Scientist: The surface this minibinder covers on the potassium transporter protein TrkA is a largely hydrophobic face of strands, bordered by loops and helices.

The target sequence is MKETSLPGVGVQYEFTTSKGRRIGVVHHHSGRRELFMCSPDDPDAATLTVRLDEEDAFALGEALDVPQVVESVSPAMYEVEGLVFEWIPITDESPADGKTIGDLRIRTETGSNVVAVLRESGPTPAPGPDFRLGVGDTLVVAGTREGIEAISGLVDGDDTAG

The starting binder, with 68 residues and three helices, is MSLREILEAMEREVDKVSPGKAYDILYSSGLVVLETIRRYGKNSPEAREAVRIYRRIRRKYYELLRRQ

Co-folded model of the target and the binder:
């Protein structure tokens, strides 16, 4: 993708398709976009120019990406088999009450990711190891079935934390 | 609280934290999108909305990197 500053106008983004067509977008400072396509016989001559407002650009991007939603997120995450997503509430008498995520060693002991901690005030995304847990919190976690079961054991006080 | 609400919170936070934390938020938002797809289907309105939010999170992340 080639990016060109257009002083007083905006920024131009362009590329050449695998079939040799030059396509680009001028992103105006106003927020308006102009989609252009150049002649195969003259790559400097636009044969099509379409004005897109912000809503139009969003709709076009969605249409272009629809068949490849998973690939847009991440190729590595696309290949994660056996991924389990679980909501684990911290209840009364939990050993996790008053401890940090780091104290429980969730990532190192289970290989699991704490996606968020939910509490009455709202979610805390991607909490760090210093985030302190309490009764009423819910852990949103992602990992293998075995890892999720191990987290449940840590929260519930189960000796079989595996 | 729904998967969409978690994504919306991620969108609000991603450009207000350090680049390392912002990367963690972006990574976790991808996991939420994958779970949304698993629950509702690849072509569901829920999955489409999750992807829209994810793309905004990703844009904010790269804008944050440019400001560093």
């Amino acid at each position: 993708m080639k990016e060109t500053s257009l002083p007083g106008v905006g920024v131009q983004y362009e590329f050449t398709t695998s079939k040799g067509r030059r396509i680009g977008v001028v992103h105006h400072h106003s927020g308006r976009r102009e989609l252009f396509m150049c002649s195969p016989d003259d790559p400097d001559a636009a044969t099509l120019t379409v004005r897109l407002d912000e809503e139009d650009a969003f709709a076009l991007g969605e249409a272009l990406d629809v068949p490849q939603v998973v690939e847009s997120v991440s190729p590595a995450m696309y290949e994660v088999e056996g991924l389990v997503f679980e909501w684990i509430p911290i209840t009364d008498e939990s050993p996790a009450d008053g401890k940090t995520i780091g104290d429980l060693r969730i990532r190192t002991e289970t290989g699991s990711n704490v996606v968020a901690v939910l509490r009455e005030s709202g979610p805390t995304p991607a909490p760090g190891p210093d985030f302190r847990l309490g009764v009423g919190d819910t852990l949103v976690v992602a990992g293998t079935r075995e890892g999720i079961e191990a987290i449940s054991g840590l929260v519930d006080g189960d000796d079989t934390a595996g | 609280m729904s998967l969409r609400e978690i994504l919306e919170a991620m969108e609000r936070e991603v450009d207000k934290v350090s680049p390392g934390k912002a990367y963690d938020i972006l990574y976790s938002s991808g996991l939420v999108v994958l779970e949304t797809i698993r629950r509702y289907g690849k072509n569901s309105p829920e999955a489409r909305e999750a992807v829209r939010i994810y793309r905004r999170i990703r844009r904010k992340y790269y804008e944050l990197l440019r400001r560093q």

Colleague: All the structures and binding outcomes here are computed, and none is measured in an assay. Each candidate is compared with the template, the best design so far.

Scientist: Tell me if S28F, in the binder's second helix, compromises binding.

Colleague: It doesn't; predicted binding is far stronger. S28 hydrogen-bonds to the target's N113 and touches V115. Phenylalanine gives up that bond but lies against both residues and reaches A126. Covering this mostly nonpolar patch is probably worth more than the hydrogen bond. This candidate becomes the template.

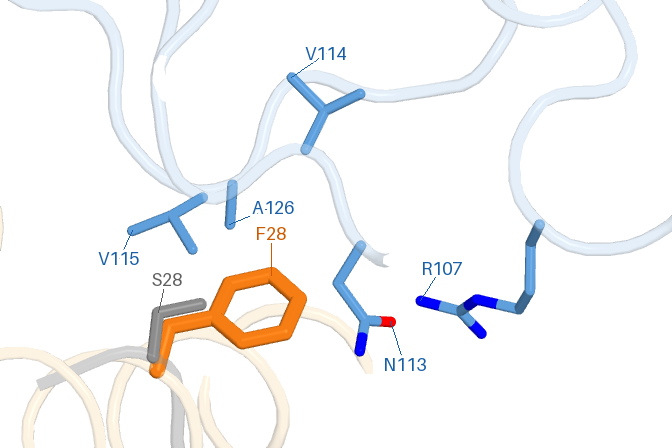
S28F near the target's N113, V115 and A126, with the old side chain gray, the new one orange and target residues blue. Only one of the repeated predictions is pictured each time, with dashes for its possible hydrogen bonds; some don't hold up in repeat predictions, and the text doesn't count them.

Scientist: What's the verdict on P19I+K42E?

Colleague: Favorable: stronger predicted binding, so both replacements are carried forward. Position 19, in the second helix, has no stable target contact before or after. K42, in the following loop, grazes the target's E62, while glutamate finds no steady partner. The binder repositions and its R48 leaves the target's F58. The contacts don't explain the gain, and neither replacement can be credited alone.

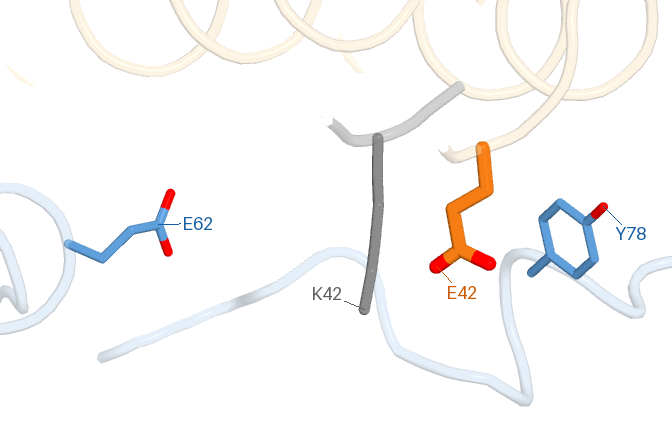
K42E with the target's E62 and Y78.

Scientist: Would K21Q+D24E, both in the second helix, make a stronger or a weaker binder?

Colleague: Neither; the prediction is about equivalent. K21 rests against the target's A126, and glutamine hydrogen-bonds to that residue's backbone. D24 only brushes A126, while the longer glutamate forms a salt bridge with the target's R107. These polar links may gain little over contact with water. The template stays.

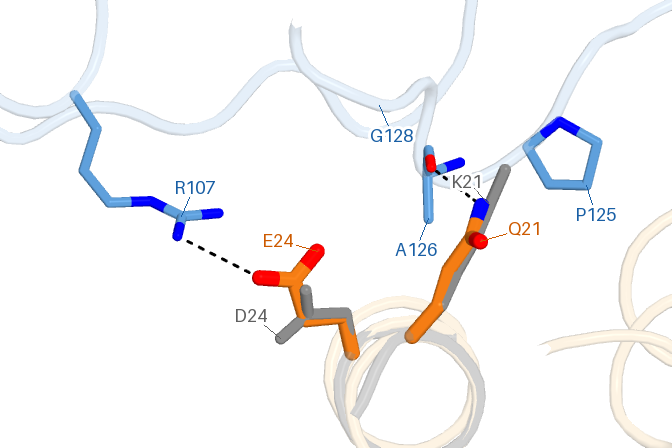
K21Q and D24E near the target's R107, P125 and A126, with the old binder laid onto the new pose.

Scientist: Does E63R hurt binding?

Colleague: No, predicted binding is essentially unchanged. Neither side chain at this third-helix position makes lasting contact with the target, which may be why reversing the charge matters so little. E63 is kept.

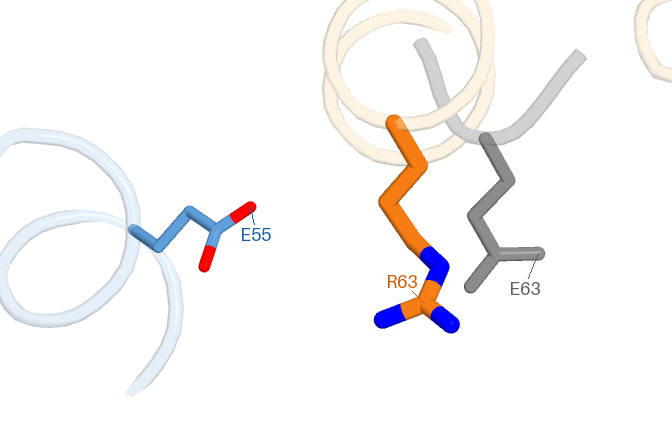
E63R with the target's E55.

Scientist: Tell me if K21L+L31F compromises binding.

Colleague: Yes, severely, in the prediction. Leucine at 21 keeps only a glancing contact with the target's A126. L31, midway along the second helix, lies against the target's F85; phenylalanine adds L83, and the binder settles differently, bringing its Y54 onto the target's V69. The ring may be too bulky here, but the two effects aren't separated. Both replacements are dropped.

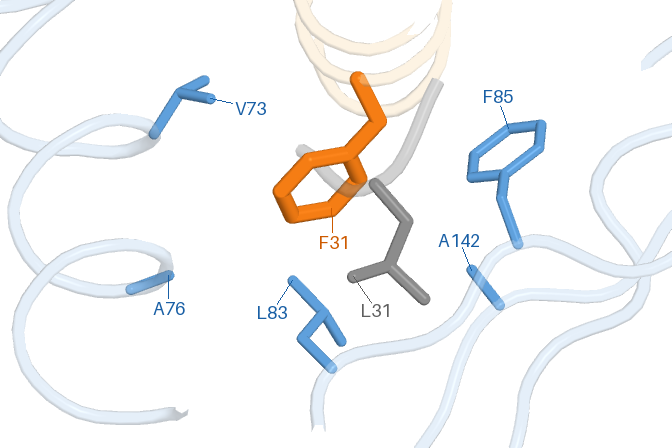
L31F among the target's V73, A76, L83, F85 and A142.

Scientist: What's the verdict on R38M?

Colleague: Unfavorable: far weaker predicted binding, so arginine stays. R38, late in the second helix, has no steady target contact in this template, and with methionine the binder cannot be placed reliably. The contacts leave that loss unexplained.

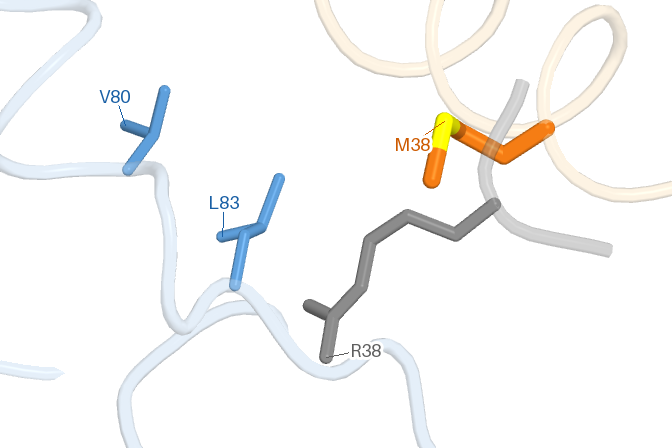
R38M near the target's V80 and L83.

Scientist: Would S2M make a stronger or a weaker binder?

Colleague: Neither; it is modelled as equivalent. S2, in the opening loop, makes no regular contact, while methionine reaches the target's W87 and L118. The binder also moves, bringing its Y27 against the target's A76 and its L31 against M77. The extra hydrophobic contact brings no evident benefit, and the template stands.

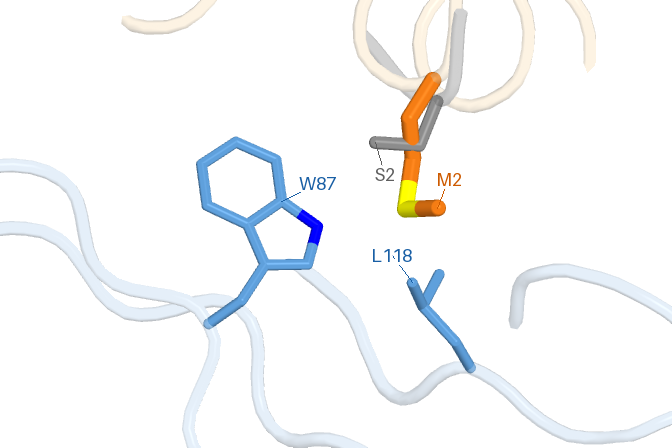
S2M beside the target's W87 and L118, with the old binder laid onto the new pose.

Scientist: Does A9V+E42M hurt binding?

Colleague: Yes, it is predicted to hurt badly. In the first helix, valine meets the target's P123 and P125, just as alanine does. At loop position 42, methionine gains a contact with the target's V66. The binder shifts, its Y54 meeting the target's V69 and its I6 leaving L118. Valine could be crowding the prolines, though either replacement might be responsible. Neither is kept.

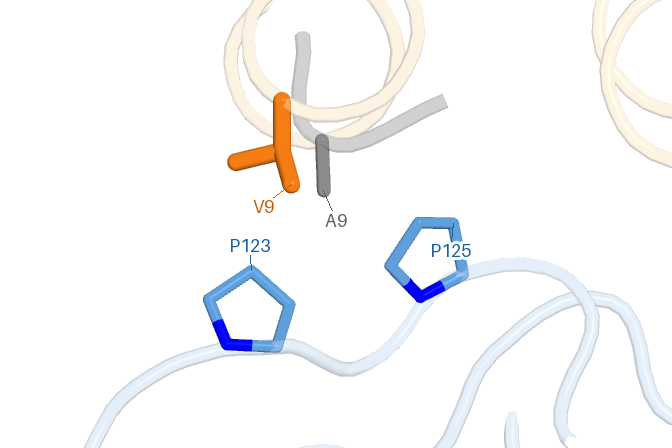
A9V against the target's P123 and P125.

Scientist: Tell me if M10F, in the first helix, compromises binding.

Colleague: Yes, predicted binding falls sharply. M10 lies against the target's P125, and phenylalanine adds V115. But the binder is displaced: its I6 loses the target's L118, and its A9 loses P125. The rigid ring seems to fit less well than flexible methionine, which stays.

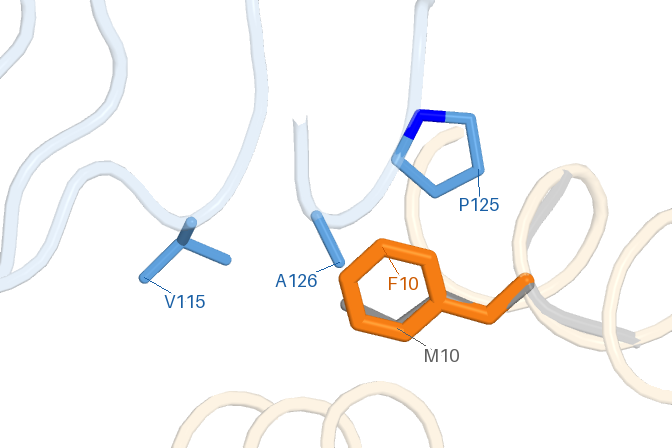
M10F near the target's V115, P125 and A126, with the old binder laid onto the new pose.

Scientist: What's the verdict on K21I?

Colleague: Indifferent: no real change is predicted, and the template holds. Isoleucine only skims the target's A126, where lysine rests against it, and elsewhere the binder's R52 gains a salt bridge with the target's E62. Position 21 seems tolerant, which casts suspicion on L31F in the earlier pair.

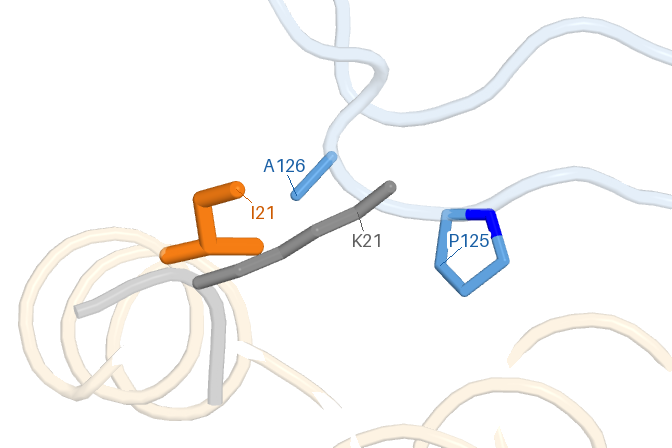
K21I beside the target's P125 and A126.

Scientist: Would L3D make a stronger or a weaker binder?

Colleague: Far weaker, by prediction. L3 starts the first helix and sits against the target's W87. Aspartate hardly reaches that ring, and the binder's I6 loses the target's V140. A short, charged side chain probably cannot replace leucine's hydrophobic cover, so L3 remains.

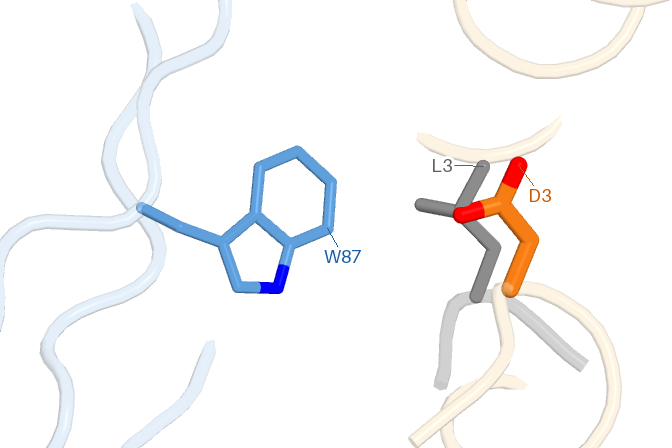
L3D beside the target's W87, with the old binder laid onto the new pose.

Scientist: Does L31K hurt binding?

Colleague: Yes, it hurts predicted binding. Lysine keeps leucine's contact with the target's F85 and adds a hydrogen bond to N113, while the binder's L34 gains the target's Y78. Placing a charge in such nonpolar surroundings plausibly costs more than these additions return. Leucine stays.

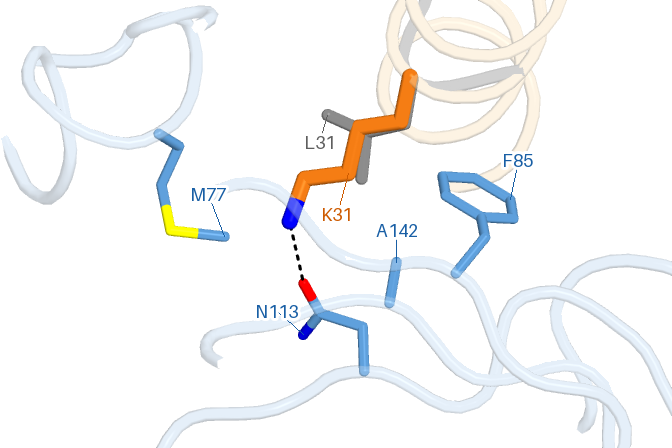
L31K among the target's M77, F85, N113 and A142, with the old binder laid onto the new pose.

Scientist: Tell me if E35F, in the second helix, compromises binding.

Colleague: It doesn't; it strengthens predicted binding. Glutamate touches the target's F85, whereas phenylalanine spreads across L83, V84 and F85, likely a better match for this hydrophobic stretch. The binder's M1 gains a backbone hydrogen bond to the target's W87, its L3 reaches F85, and its I6 moves from L118 to W87. Its A9 loses the target's P125, and its R39 loses W87. This is the new template.

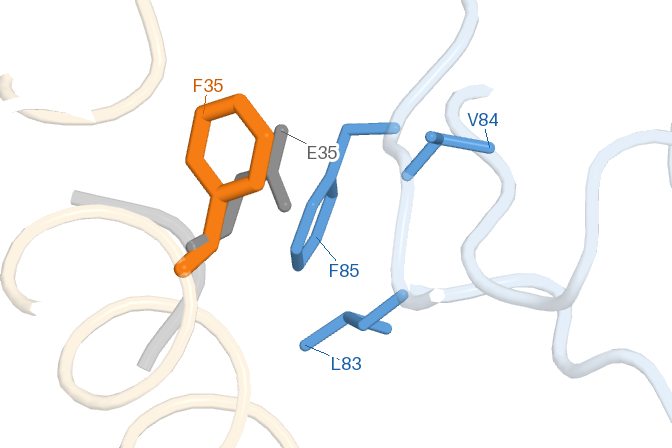
E35F against the target's L83, V84 and F85, with the old binder laid onto the new pose.

Scientist: What's the verdict on R55V?

Colleague: Indifferent: computed binding is about the same. R55, in the third helix, leans on the target's P67, while the shorter valine has no steady contact. That interaction appears dispensable, but the template is unchanged.

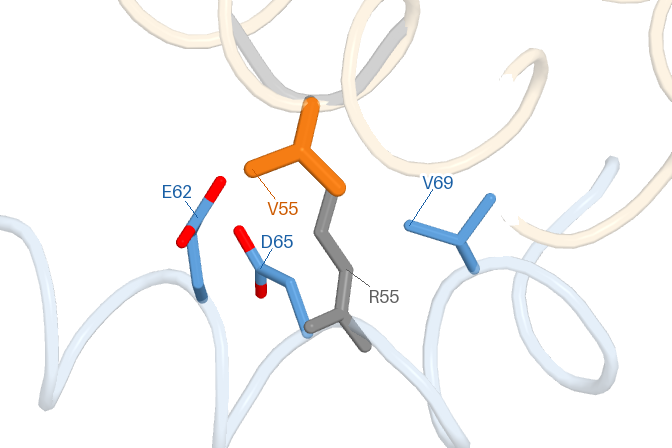
R55V near the target's E62, D65 and V69, with the old binder laid onto the new pose.

Scientist: Would M10V make a stronger or a weaker binder?

Colleague: Far weaker, the prediction says, so it is set aside. Valine still touches the target's P125, but the binder's A9 loses P123, and a new salt bridge from its R52 to the target's D65 doesn't compensate. Taken with M10F, this suggests the site prefers a long, flexible side chain to a ring or a short branch.

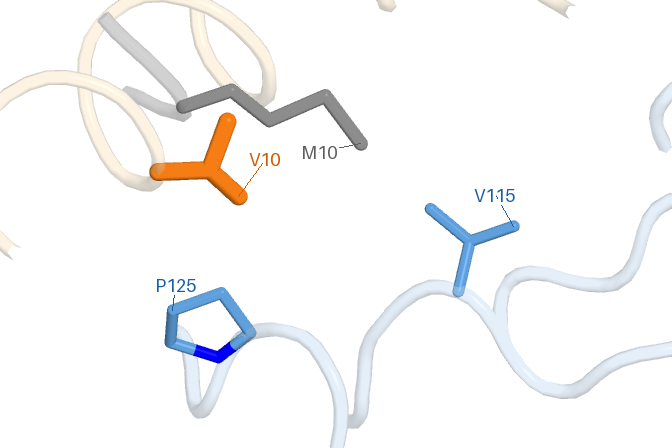
M10V near the target's V115 and P125.

Scientist: Does R52Q hurt binding?

Colleague: No, predicted binding is essentially unchanged. R52, in the third helix, lies against the target's E62 and forms a salt bridge with it; glutamine loses both interactions. This charge pair apparently contributes little. The template keeps R52.

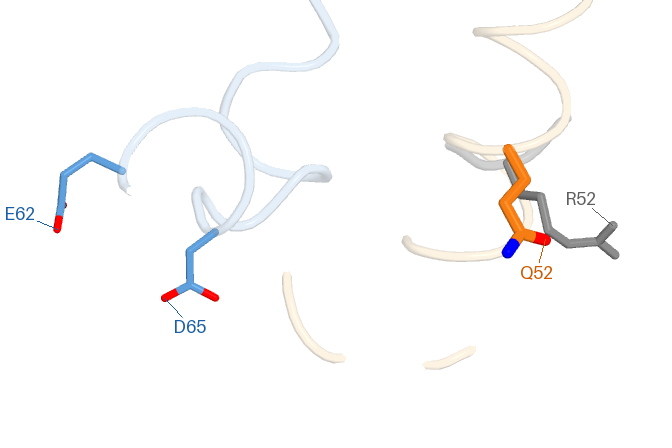
R52Q near the target's E62 and D65.

Scientist: Tell me if L31Y compromises binding.

Colleague: Yes, heavily, as modelled. In this template leucine nestles among the target's M77, L83 and F85. Tyrosine trades F85 for A142. The binder's I37 and R38 gain contacts, but its L34 loses the target's Y78 and L83, and its M1 loses the hydrogen bond to W87. Together with the phenylalanine and lysine candidates, this points to a site suited to a medium-sized aliphatic side chain. L31 is retained.

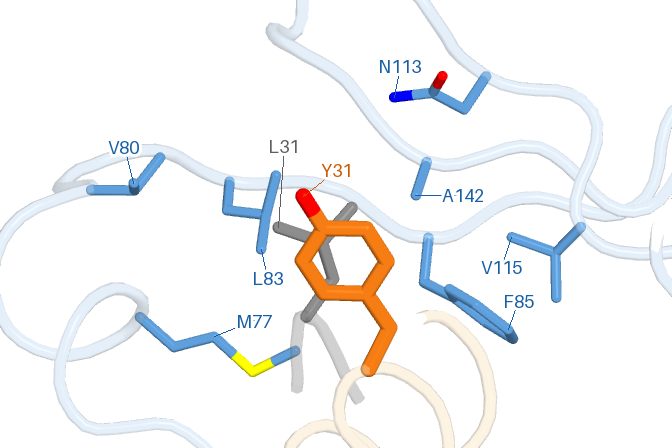
L31Y surrounded by the target's M77, L83, F85 and A142.

Scientist: What's the verdict on M1L+L3W?

Colleague: Unfavorable: far weaker predicted binding. The binder's M1 touches the target's L118 and P123 and hydrogen-bonds through the backbone to W87, while its L3 covers F85 and W87. Neither new residue holds any steady contact, and neighboring contacts rearrange. Tryptophan may be too large, but the blame can't be assigned to one replacement. Both are discarded.

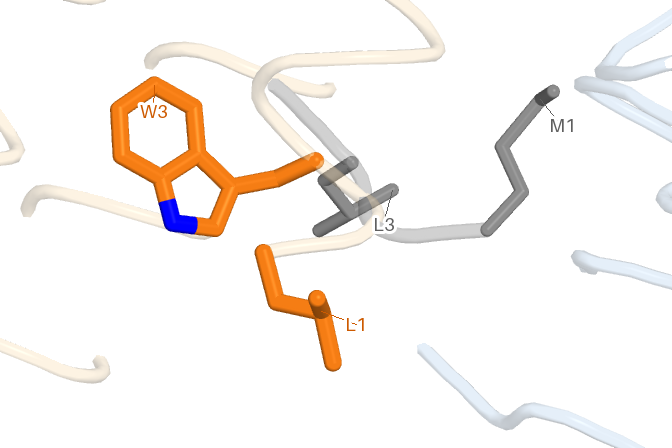
M1L and L3W, with the old binder laid onto the new pose and no target residue close enough to be drawn.

Scientist: Would F35L make a stronger or a weaker binder?

Colleague: Far weaker, it is predicted. Leucine keeps the target's F85 and reaches W87, but gives up L83 and V84. The binder moves, and the contacts its M1, L3 and I6 gained with E35F disappear. Since glutamate also fares worse here, the broad aromatic ring seems to matter beyond hydrophobicity alone. F35 stays.

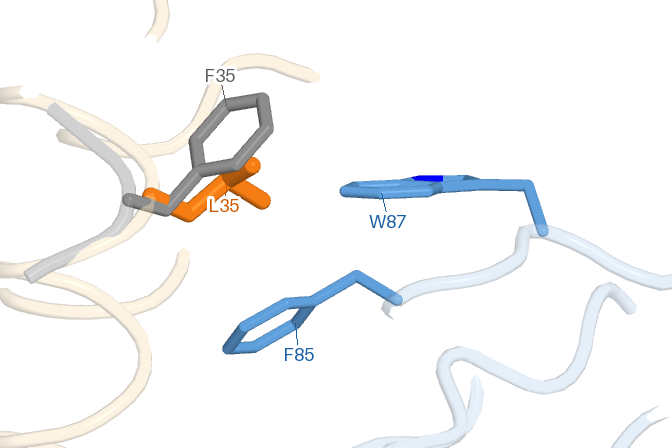
F35L near the target's F85 and W87, with the old binder laid onto the new pose.

Scientist: Which design comes out best overall?

Colleague: The template carrying P19I+S28F+E35F+K42E. It is predicted to bind far better than the start, with a confidently modelled interface.

Its sequence is MSLREILEAMEREVDKVSIGKAYDILYFSGLVVLFTIRRYGENSPEAREAVRIYRRIRRKYYELLRRQ

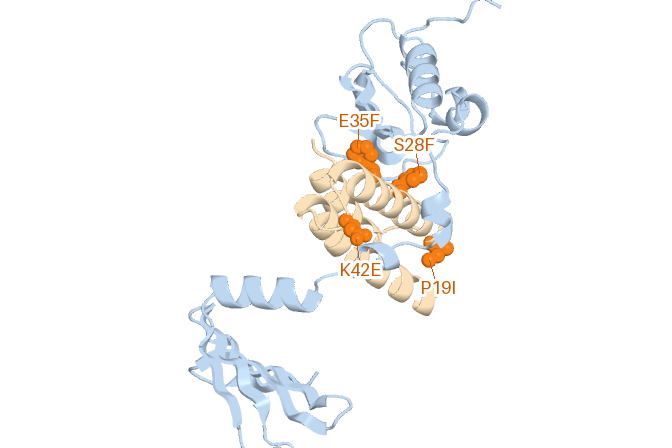
The whole final complex, with the target pale blue, the binder pale orange and side chains that differ from the start as orange spheres.

Scientist: So what does this target want from a binder?

Colleague: The predictions favor closely fitted hydrophobic cover. On the second helix, that means phenylalanine at 28 over the target's N113, V115 and A126, phenylalanine at 35 over L83, V84 and F85, and leucine at 31 among M77, L83 and F85. On the first helix, they favor leucine at 3 against the target's F85 and W87, and methionine at 10 against P125. They also favor keeping the binder's R38, which in the final model hydrogen-bonds to the backbone of the target's Y78 and V80.

Binder positions 21, 24, 52, 55 and 63 look tolerant, and extra salt bridges bring no clear predicted gain. The changes to avoid are charge at 3 or 31, an aromatic ring at 10 or 31, and a smaller side chain at 10 or 35.